# A minibinder on the strand edge of 3-hydroxyacyl-ACP dehydratase

The surface covered by the binder combined an exposed β-strand edge with a neighboring hydrophobic patch, formed partly by helices. It belonged to a 3-hydroxyacyl-ACP dehydratase from Desulfuromonadales.

Target sequence: MSPLRRAIADSARGPVAVHETEQWSQEFAFAPDFLGFSGHFPGYPVVPAVVQVLTAQMLVEAVTGRPLRLTALDNAKFLIQLHPEDVITVRCRQKKVTAAAILYEGTLSVAAGVAASFQLALAEKDAGC

Starting binder, 66 residues: MAEFSFSIRLPPPGGSEKERRKELEKQMREILEKIKNIENREQLEQILRNFRYFFRFLFRFELFDD

Predicted structure:
């Protein structure tokens, strides 16, 4: 597991919750010393968009027990900036199985509303590299 | 005002890293053209901050493939 992935996993603030319609959620909060804040932005830490997408992918990986590869990101929106200690609810819902990937809707929400939304196309990682 | 959204296709692993980078750069330029048309300055600045760092990390595919 990469240092960034480990830092994200350590930022979980509760268990994965399972919902009836192939939906999952987990709460996160990123401490001020979170690795992903490095250089982004001095004096004004913001959770980078790539960390937000990776967190949603990691929730799916935790639920499925499989290492996954992101093949596409669709309809990505970043609506609310996320800061240290914000309580974030990450949600994923399986949408569709295709020949190449499984499609998931992902969101990150805070008390003020939906901070990010997107669709992930995730495929099983092949052995190697 | 309308919400800004974008989509990205990640090139498969293997093959030429130079060609994969060129493809991502092409997609990045297309997204930047959409961003140039945003009239709300605060929204534009927020999007540019998120977008710039997003692509910086995408050239490191291992972040998602781990």
């Amino acid at each position: 597991m990469s240092p960034l992935r480990r830092a994200i996993a350590d930022s979980a603030r509760g268990p994965v919750a399972v919902h009836e319609t192939e939906q999952w959620s987990q709460e996160f909060a990123f401490a001020p010393d979170f690795l992903g804040f490095s250089g982004h932005f001095p004096g004004y830490p913001v959770v980078p968009a790539v960390v937000q997408v990776l967190t949603a992918q990691m929730l799916v990986e935790a639920v499925t027990g499989r290492p996954l590869r992101l093949t596409a990101l669709d309809n990505a929106k970043f609506l609310i900036q996320l800061h240290p200690e914000d309580v974030i609810t990450v949600r994923c819902r399986q949408k569709k199985v295709t020949a190449a990937a499984i499609l998931y809707e992902g969101t990150l929400s805070v008390a003020a509303g939906v901070a990010a939304s997107f669709q992930l196309a995730l495929a099983e990682k092949d052995a190697g590299c | 005002m309308a919400e800004f959204s974008f989509s990205i296709r990640l090139p498969p692993p293997g093959g030429s890293e130079k060609e994969r980078r060129k493809e991502l750069e092409k997609q990045m330029r297309e997204i930047l053209e959409k961003i140039k048309n945003i009239e709300n300055r605060e929204q534009l600045e927020q999007i540019l901050r998120n977008f710039r760092y997003f692509f910086r990390f995408l050239f490191r595919f291992e972040l998602f493939d781990d």

Binder residues F6, I8 and L10 made backbone hydrogen bonds along the target's edge, from T71 to A76. The binder's second helix laid F54 against target A49, V50, V53 and L73, while its C-terminal tail reached target R5.

All structures and outcomes described here were predicted by computation, and none was tested experimentally. Each mutant of the binder was built from, and compared with, the best design so far, called the reference.

## The paired strand and the tail

For the binder carrying E3→G and L10→M, predicted association was on par with the starting design, which remained the reference. Methionine preserved leucine's packing against target L70 and T71 and its backbone bond to T71. Glycine gave up contact with target K77 and L79, suggesting that this contact was dispensable.

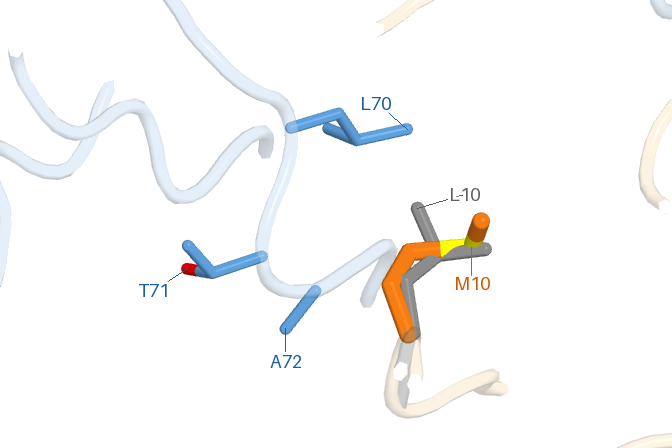
L10→M beside target L70, T71 and A72, with the old side chain gray, the new one orange and target residues blue. Dashes in these pictures mark polar contacts in a single prediction; a bond that most other predictions lack is treated as absent in the text.

For modelled binding, L10→V with F64→A was inconsequential, and neither was kept. Valine retained leucine's contacts, but position 64 lost its hold on target R5, V50, V53 and L70. The binder shifted, and new hydrogen bonds from its Q46 and N50 to target Q81 and H40, respectively, may have compensated.

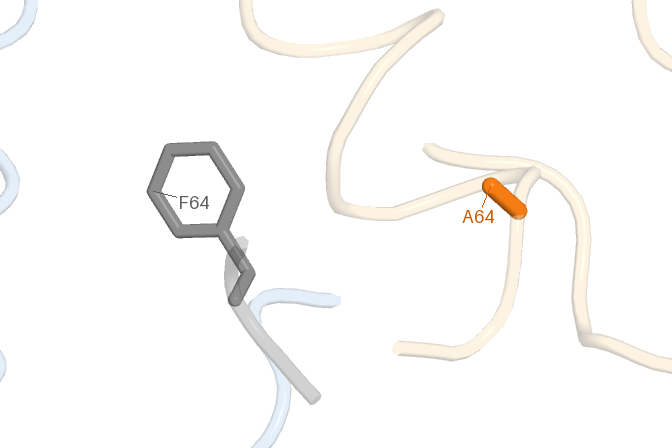
F64→A, with the old binder laid onto the new pose and no target residue near enough to draw.

F6→N, R9→M and D66→G yielded a binder expected to grip less firmly than the reference, and it was discarded. F6 had rested against target A76 and F78, D66 had formed a salt bridge with target R5, and R9 had made only glancing contact. The mutant could not be placed reliably, although polar asparagine would plausibly suit the nonpolar site of F6 poorly.

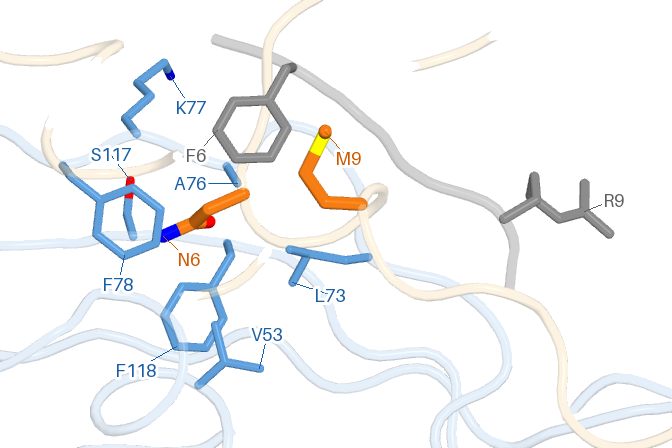
F6→N and R9→M laid onto the earlier pose, near target L73, A76 and F78.

## The second helix and the C terminus

With F54→V and D66→H, computed association matched that of the reference, which stayed in place. The smaller valine touched target A49 and F78 but no longer reached V50, V53 or L73. Histidine lost the salt bridge to target R5, so neither original side chain appeared indispensable.

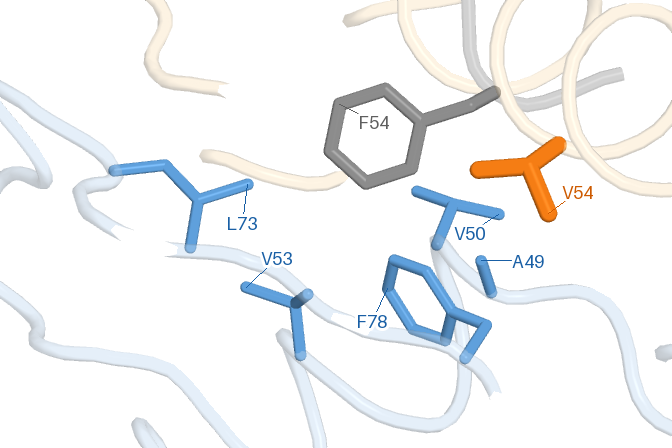
F54→V among target A49, V50, V53, L73 and F78.

Y53→S with D66→Q was beneficial for predicted binding, and this mutant became the reference. Tyrosine had leaned on target H40 and F41, whereas serine stayed against H40 and hydrogen-bonded to it. Glutamine surrendered the salt bridge and merely grazed target K125. A small hydroxyl group may have suited the histidine, but neither mutation was examined alone.

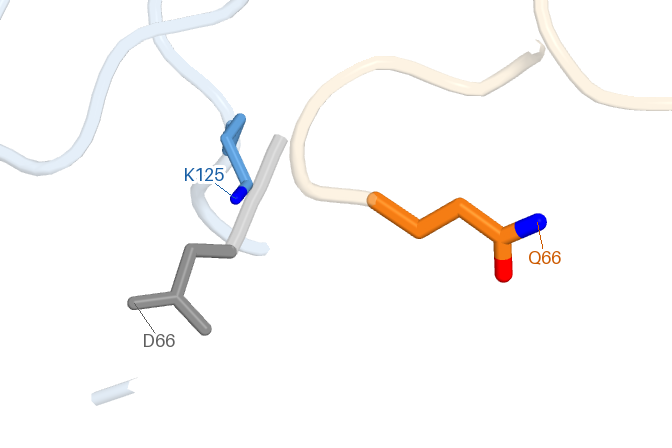
D66→Q near target K125, with the old binder laid onto the new pose.

## The strand and its flanking loops

S7→G and L10→Y produced a binder predicted to hold far less firmly, and both were dropped. The pose changed, and the hydrogen bonds from S7 to target D74 and N75 vanished, as did the contacts of L10 with target L70 and T71. Flexible glycine and bulky tyrosine could each have disturbed the strand pairing.

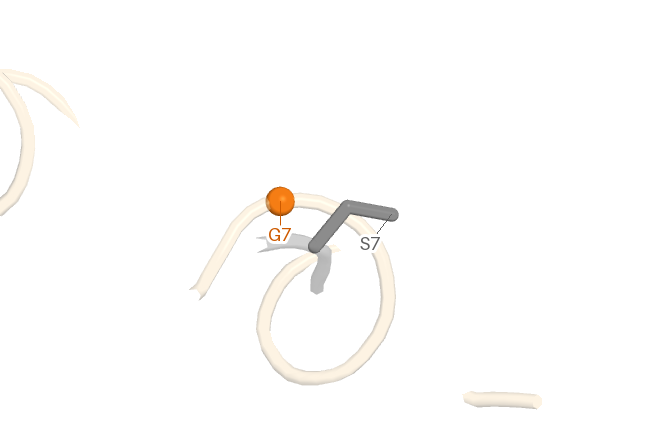
S7→G, with the old binder laid onto the new pose and no target residue within drawing range.

For the mutant with E3→V and F64→I, modelled association was level with the reference, which was retained. Valine traded a salt bridge with target K77 for packing against K77 and L79. Isoleucine lost phenylalanine's contacts with target L54 and L70, again suggesting tolerance at position 64.

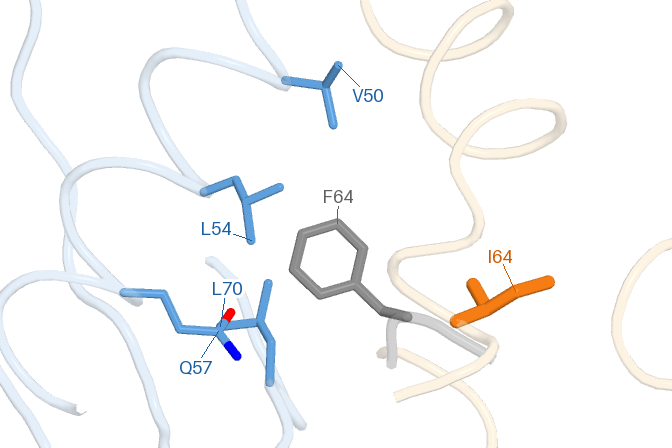
F64→I with target V50, L54, Q57 and L70.

F4→Q with L10→V harmed computed binding and was rejected. Position 4 only brushed target A76 and K77 before and after, and valine kept leucine's contacts. These local contacts did not explain the decline, although binder S53 lost its hydrogen bond to target H40.

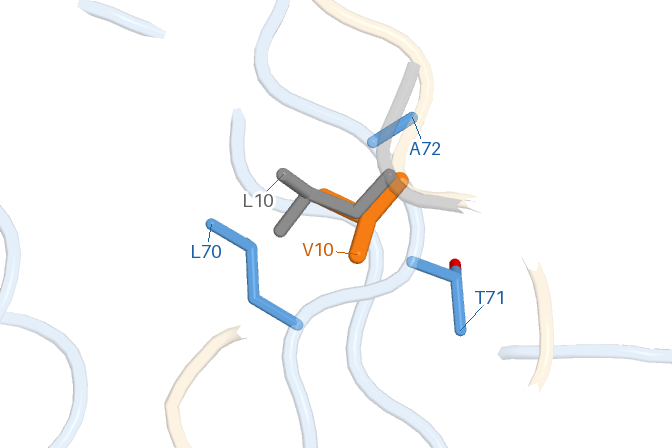
L10→V beside target L70, T71 and A72.

F6→Y, R56→N and F57→W gave a binder expected to grip just as firmly, leaving the reference unchanged. Tyrosine maintained the backbone pairing and contact with target F78, while position 56 remained uninvolved. Tryptophan stayed on target V50 and exchanged P48 for L4 and G36, with no evident reward for its larger ring.

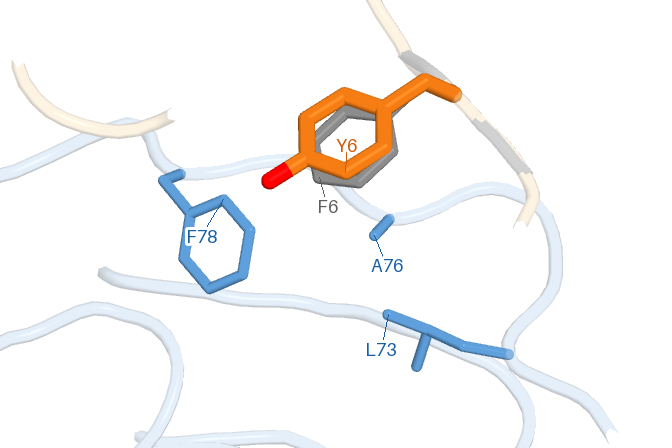
F6→Y near target L73, A76 and F78.

## Along the second helix

With L10→R, N50→Y and F54→L, predicted association was disfavored, and the reference stood. Tyrosine gained packing on target F78 and Q81 and hydrogen bonds to the backbone of I80 and Q81. However, arginine brought a positive charge close to target R69, and leucine lost most of the packing of F54. Repulsion or poorer burial may have outweighed the gains.

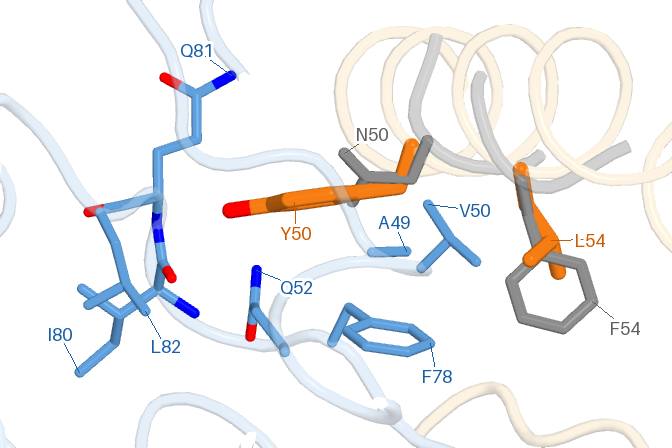
N50→Y and F54→L near target A49, V50, F78, I80 and Q81.

R41→K made no appreciable difference to modelled binding and was not adopted. The charge was conserved, and neither side chain engaged the target consistently.

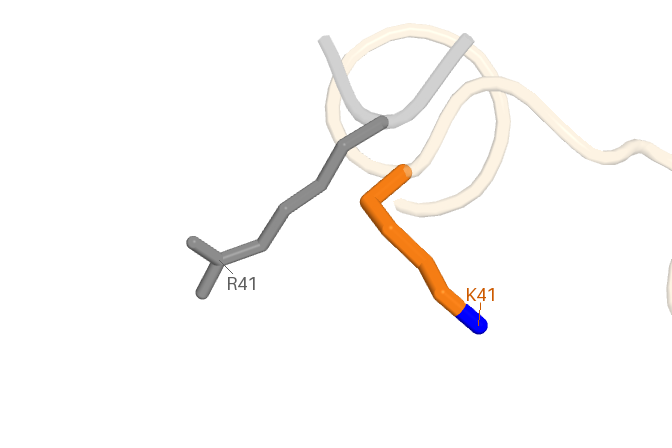
R41→K, with no target residue close enough to show.

Q46→R and N50→T yielded a binder predicted to grip more firmly, which became the reference. Position 46 left target Q81 and only skimmed F78, while threonine settled against F78, which asparagine had scarcely reached. Threonine's methyl group may have suited that aromatic ring. The credit could not be divided, however, and binder F57 and D65 also gained contacts with target H40 and S2, respectively.

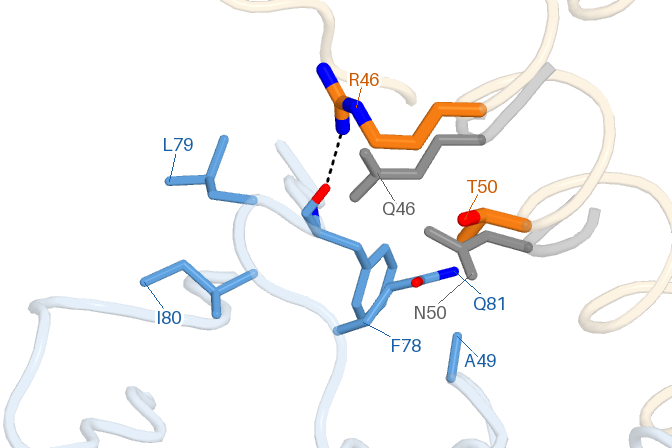
Q46→R and N50→T near target A49, F78 and Q81.

## The strand edge and the hydrophobic patch

For the binder carrying L10→S, computed association was favored over the reference, and the mutation was carried forward. Serine kept the backbone bond and packing with target T71 but released L70. Binder I8 now met target L73, and binder L63 met target V50 and V53, while binder P13 left target R69. A smaller residue may have let the surrounding interface seat better.

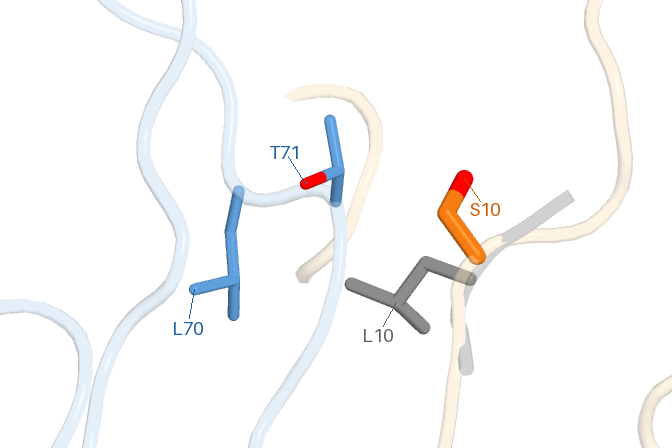
L10→S beside target L70 and T71.

F57→G was inconsequential for predicted binding, so the reference kept phenylalanine. The ring had covered target H40, P48 and V50, whereas glycine hardly reached V50. Those contacts apparently contributed little on balance.

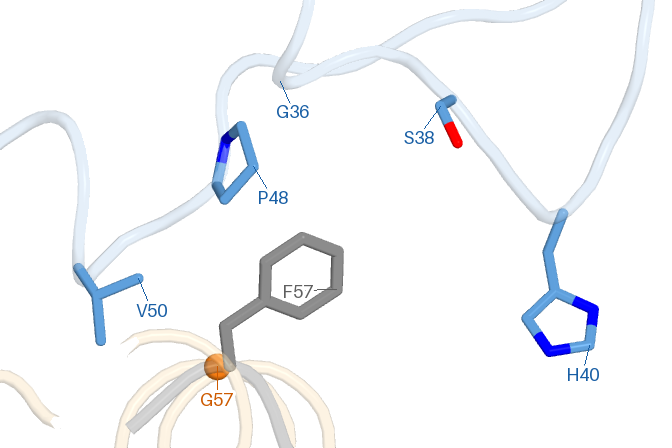
F57→G near target H40, P48 and V50.

S10→V and F61→I gave a binder expected to hold far less firmly, and it was set aside. Valine restored contact with target L70, but isoleucine lost the packing of F61 against target L4 and V50, and binder L63 withdrew from target V53 and L70. Uncovering this hydrophobic surface was a plausible cause, though valine may have contributed.

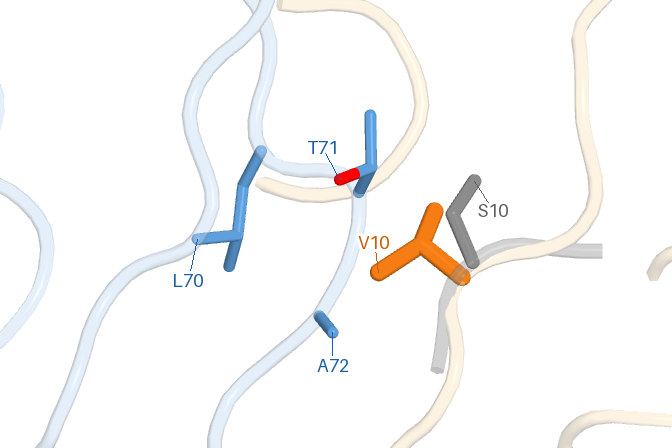
S10→V beside target L70, T71 and A72.

With F6→D, R9→V and R60→S, modelled association was strongly disfavored, and none was kept. F6 had contacted target A76 and F78, R9 had lain against target A72, and R60 had just brushed target S38. No reliable pose emerged. As with asparagine earlier, a polar residue at position 6 was a reasonable but unproven suspect.

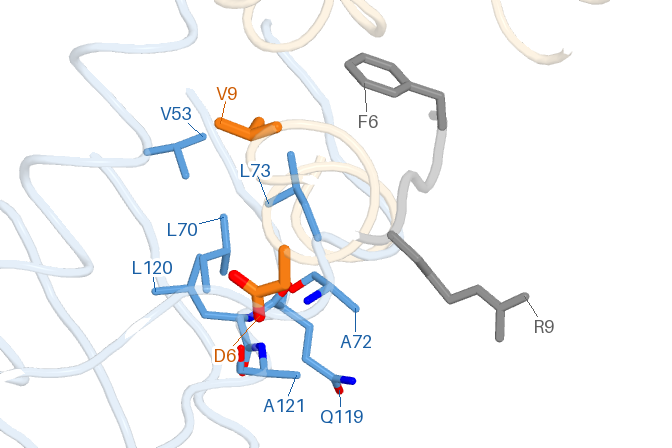
F6→D and R9→V laid onto the earlier pose, near target V53, A72 and L73.

S10→V with G15→L was detrimental to computed binding and was rejected. Position 15 made no lasting contact in either form. Valine again reached target L70, while binder Q66 lost the contacts it had by then formed with target S2, R5 and L54. This fitted a preference for serine at position 10, although replacing glycine might also have strained the loop.

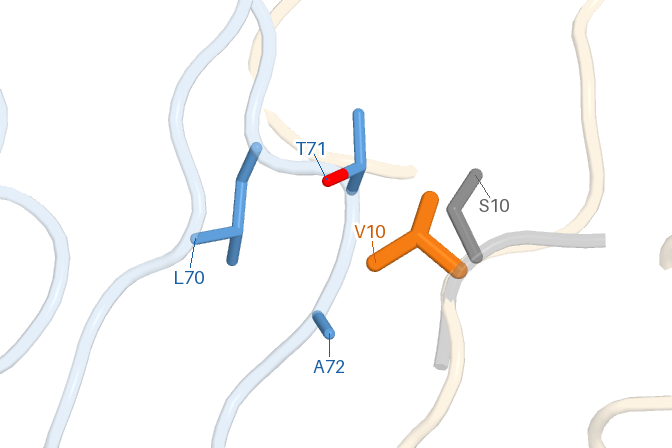
S10→V with target L70, T71 and A72.

F6→M, E17→K and F57→G yielded a binder predicted to grip more firmly, and it replaced the reference. Methionine kept the backbone bonds to target N75 and A76 but gave up packing on A76 and F78, and binder F51 and F54 now met that target ring. Position 17 stayed off the interface, and G57 again hardly reached target V50. Because F57→G alone had been neutral, the gain probably required one or both of the other mutations.

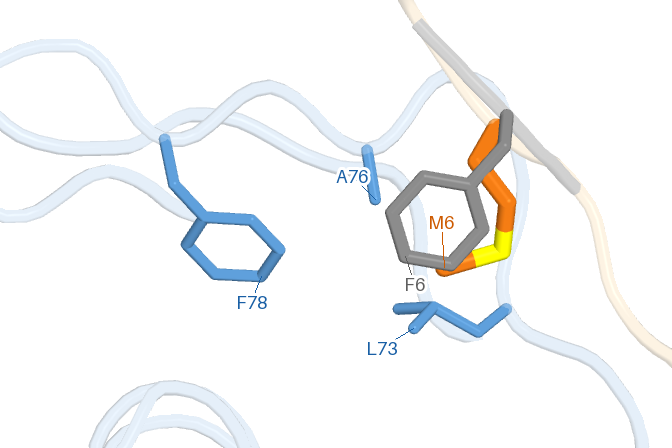
F6→M near target L73, A76 and F78.

## The interface as a whole

This last mutant was the best overall, with predicted binding far better than at the start. It carried F6→M, L10→S, E17→K, Q46→R, N50→T, Y53→S, F57→G and D66→Q.

Final binder: MAEFSMSIRSPPPGGSKKERRKELEKQMREILEKIKNIENREQLERILRTFRSFFRGLFRFELFDQ

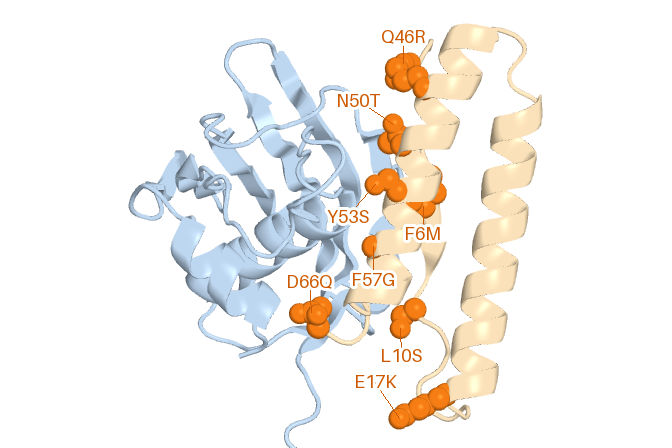
The final complex, with the target pale blue, the binder pale orange and side chains that differ from the start as orange spheres.

The predictions favored a binder whose residues 6 to 10 paired with the target's edge from T71 to A76. Methionine or an aromatic residue suited position 6, S7 and R9 supplied polar partners for target D74, I8 covered target L73, and small serine was preferred at position 10. Beside the strand, the favored design placed T50, F51 and F54 around target F78 and F61 against target L4 and V50. Its tail added nonpolar packing through L63 and hydrogen bonds through Q66, while large rings at binder positions 57 and 64 appeared optional.

The features to avoid were inferred from combined mutations and were therefore less certain. In the binder, the predictions disfavored asparagine or aspartate at position 6, glycine at 7, tyrosine or arginine at 10, valine in place of S10, and loss of the aromatic ring at 61.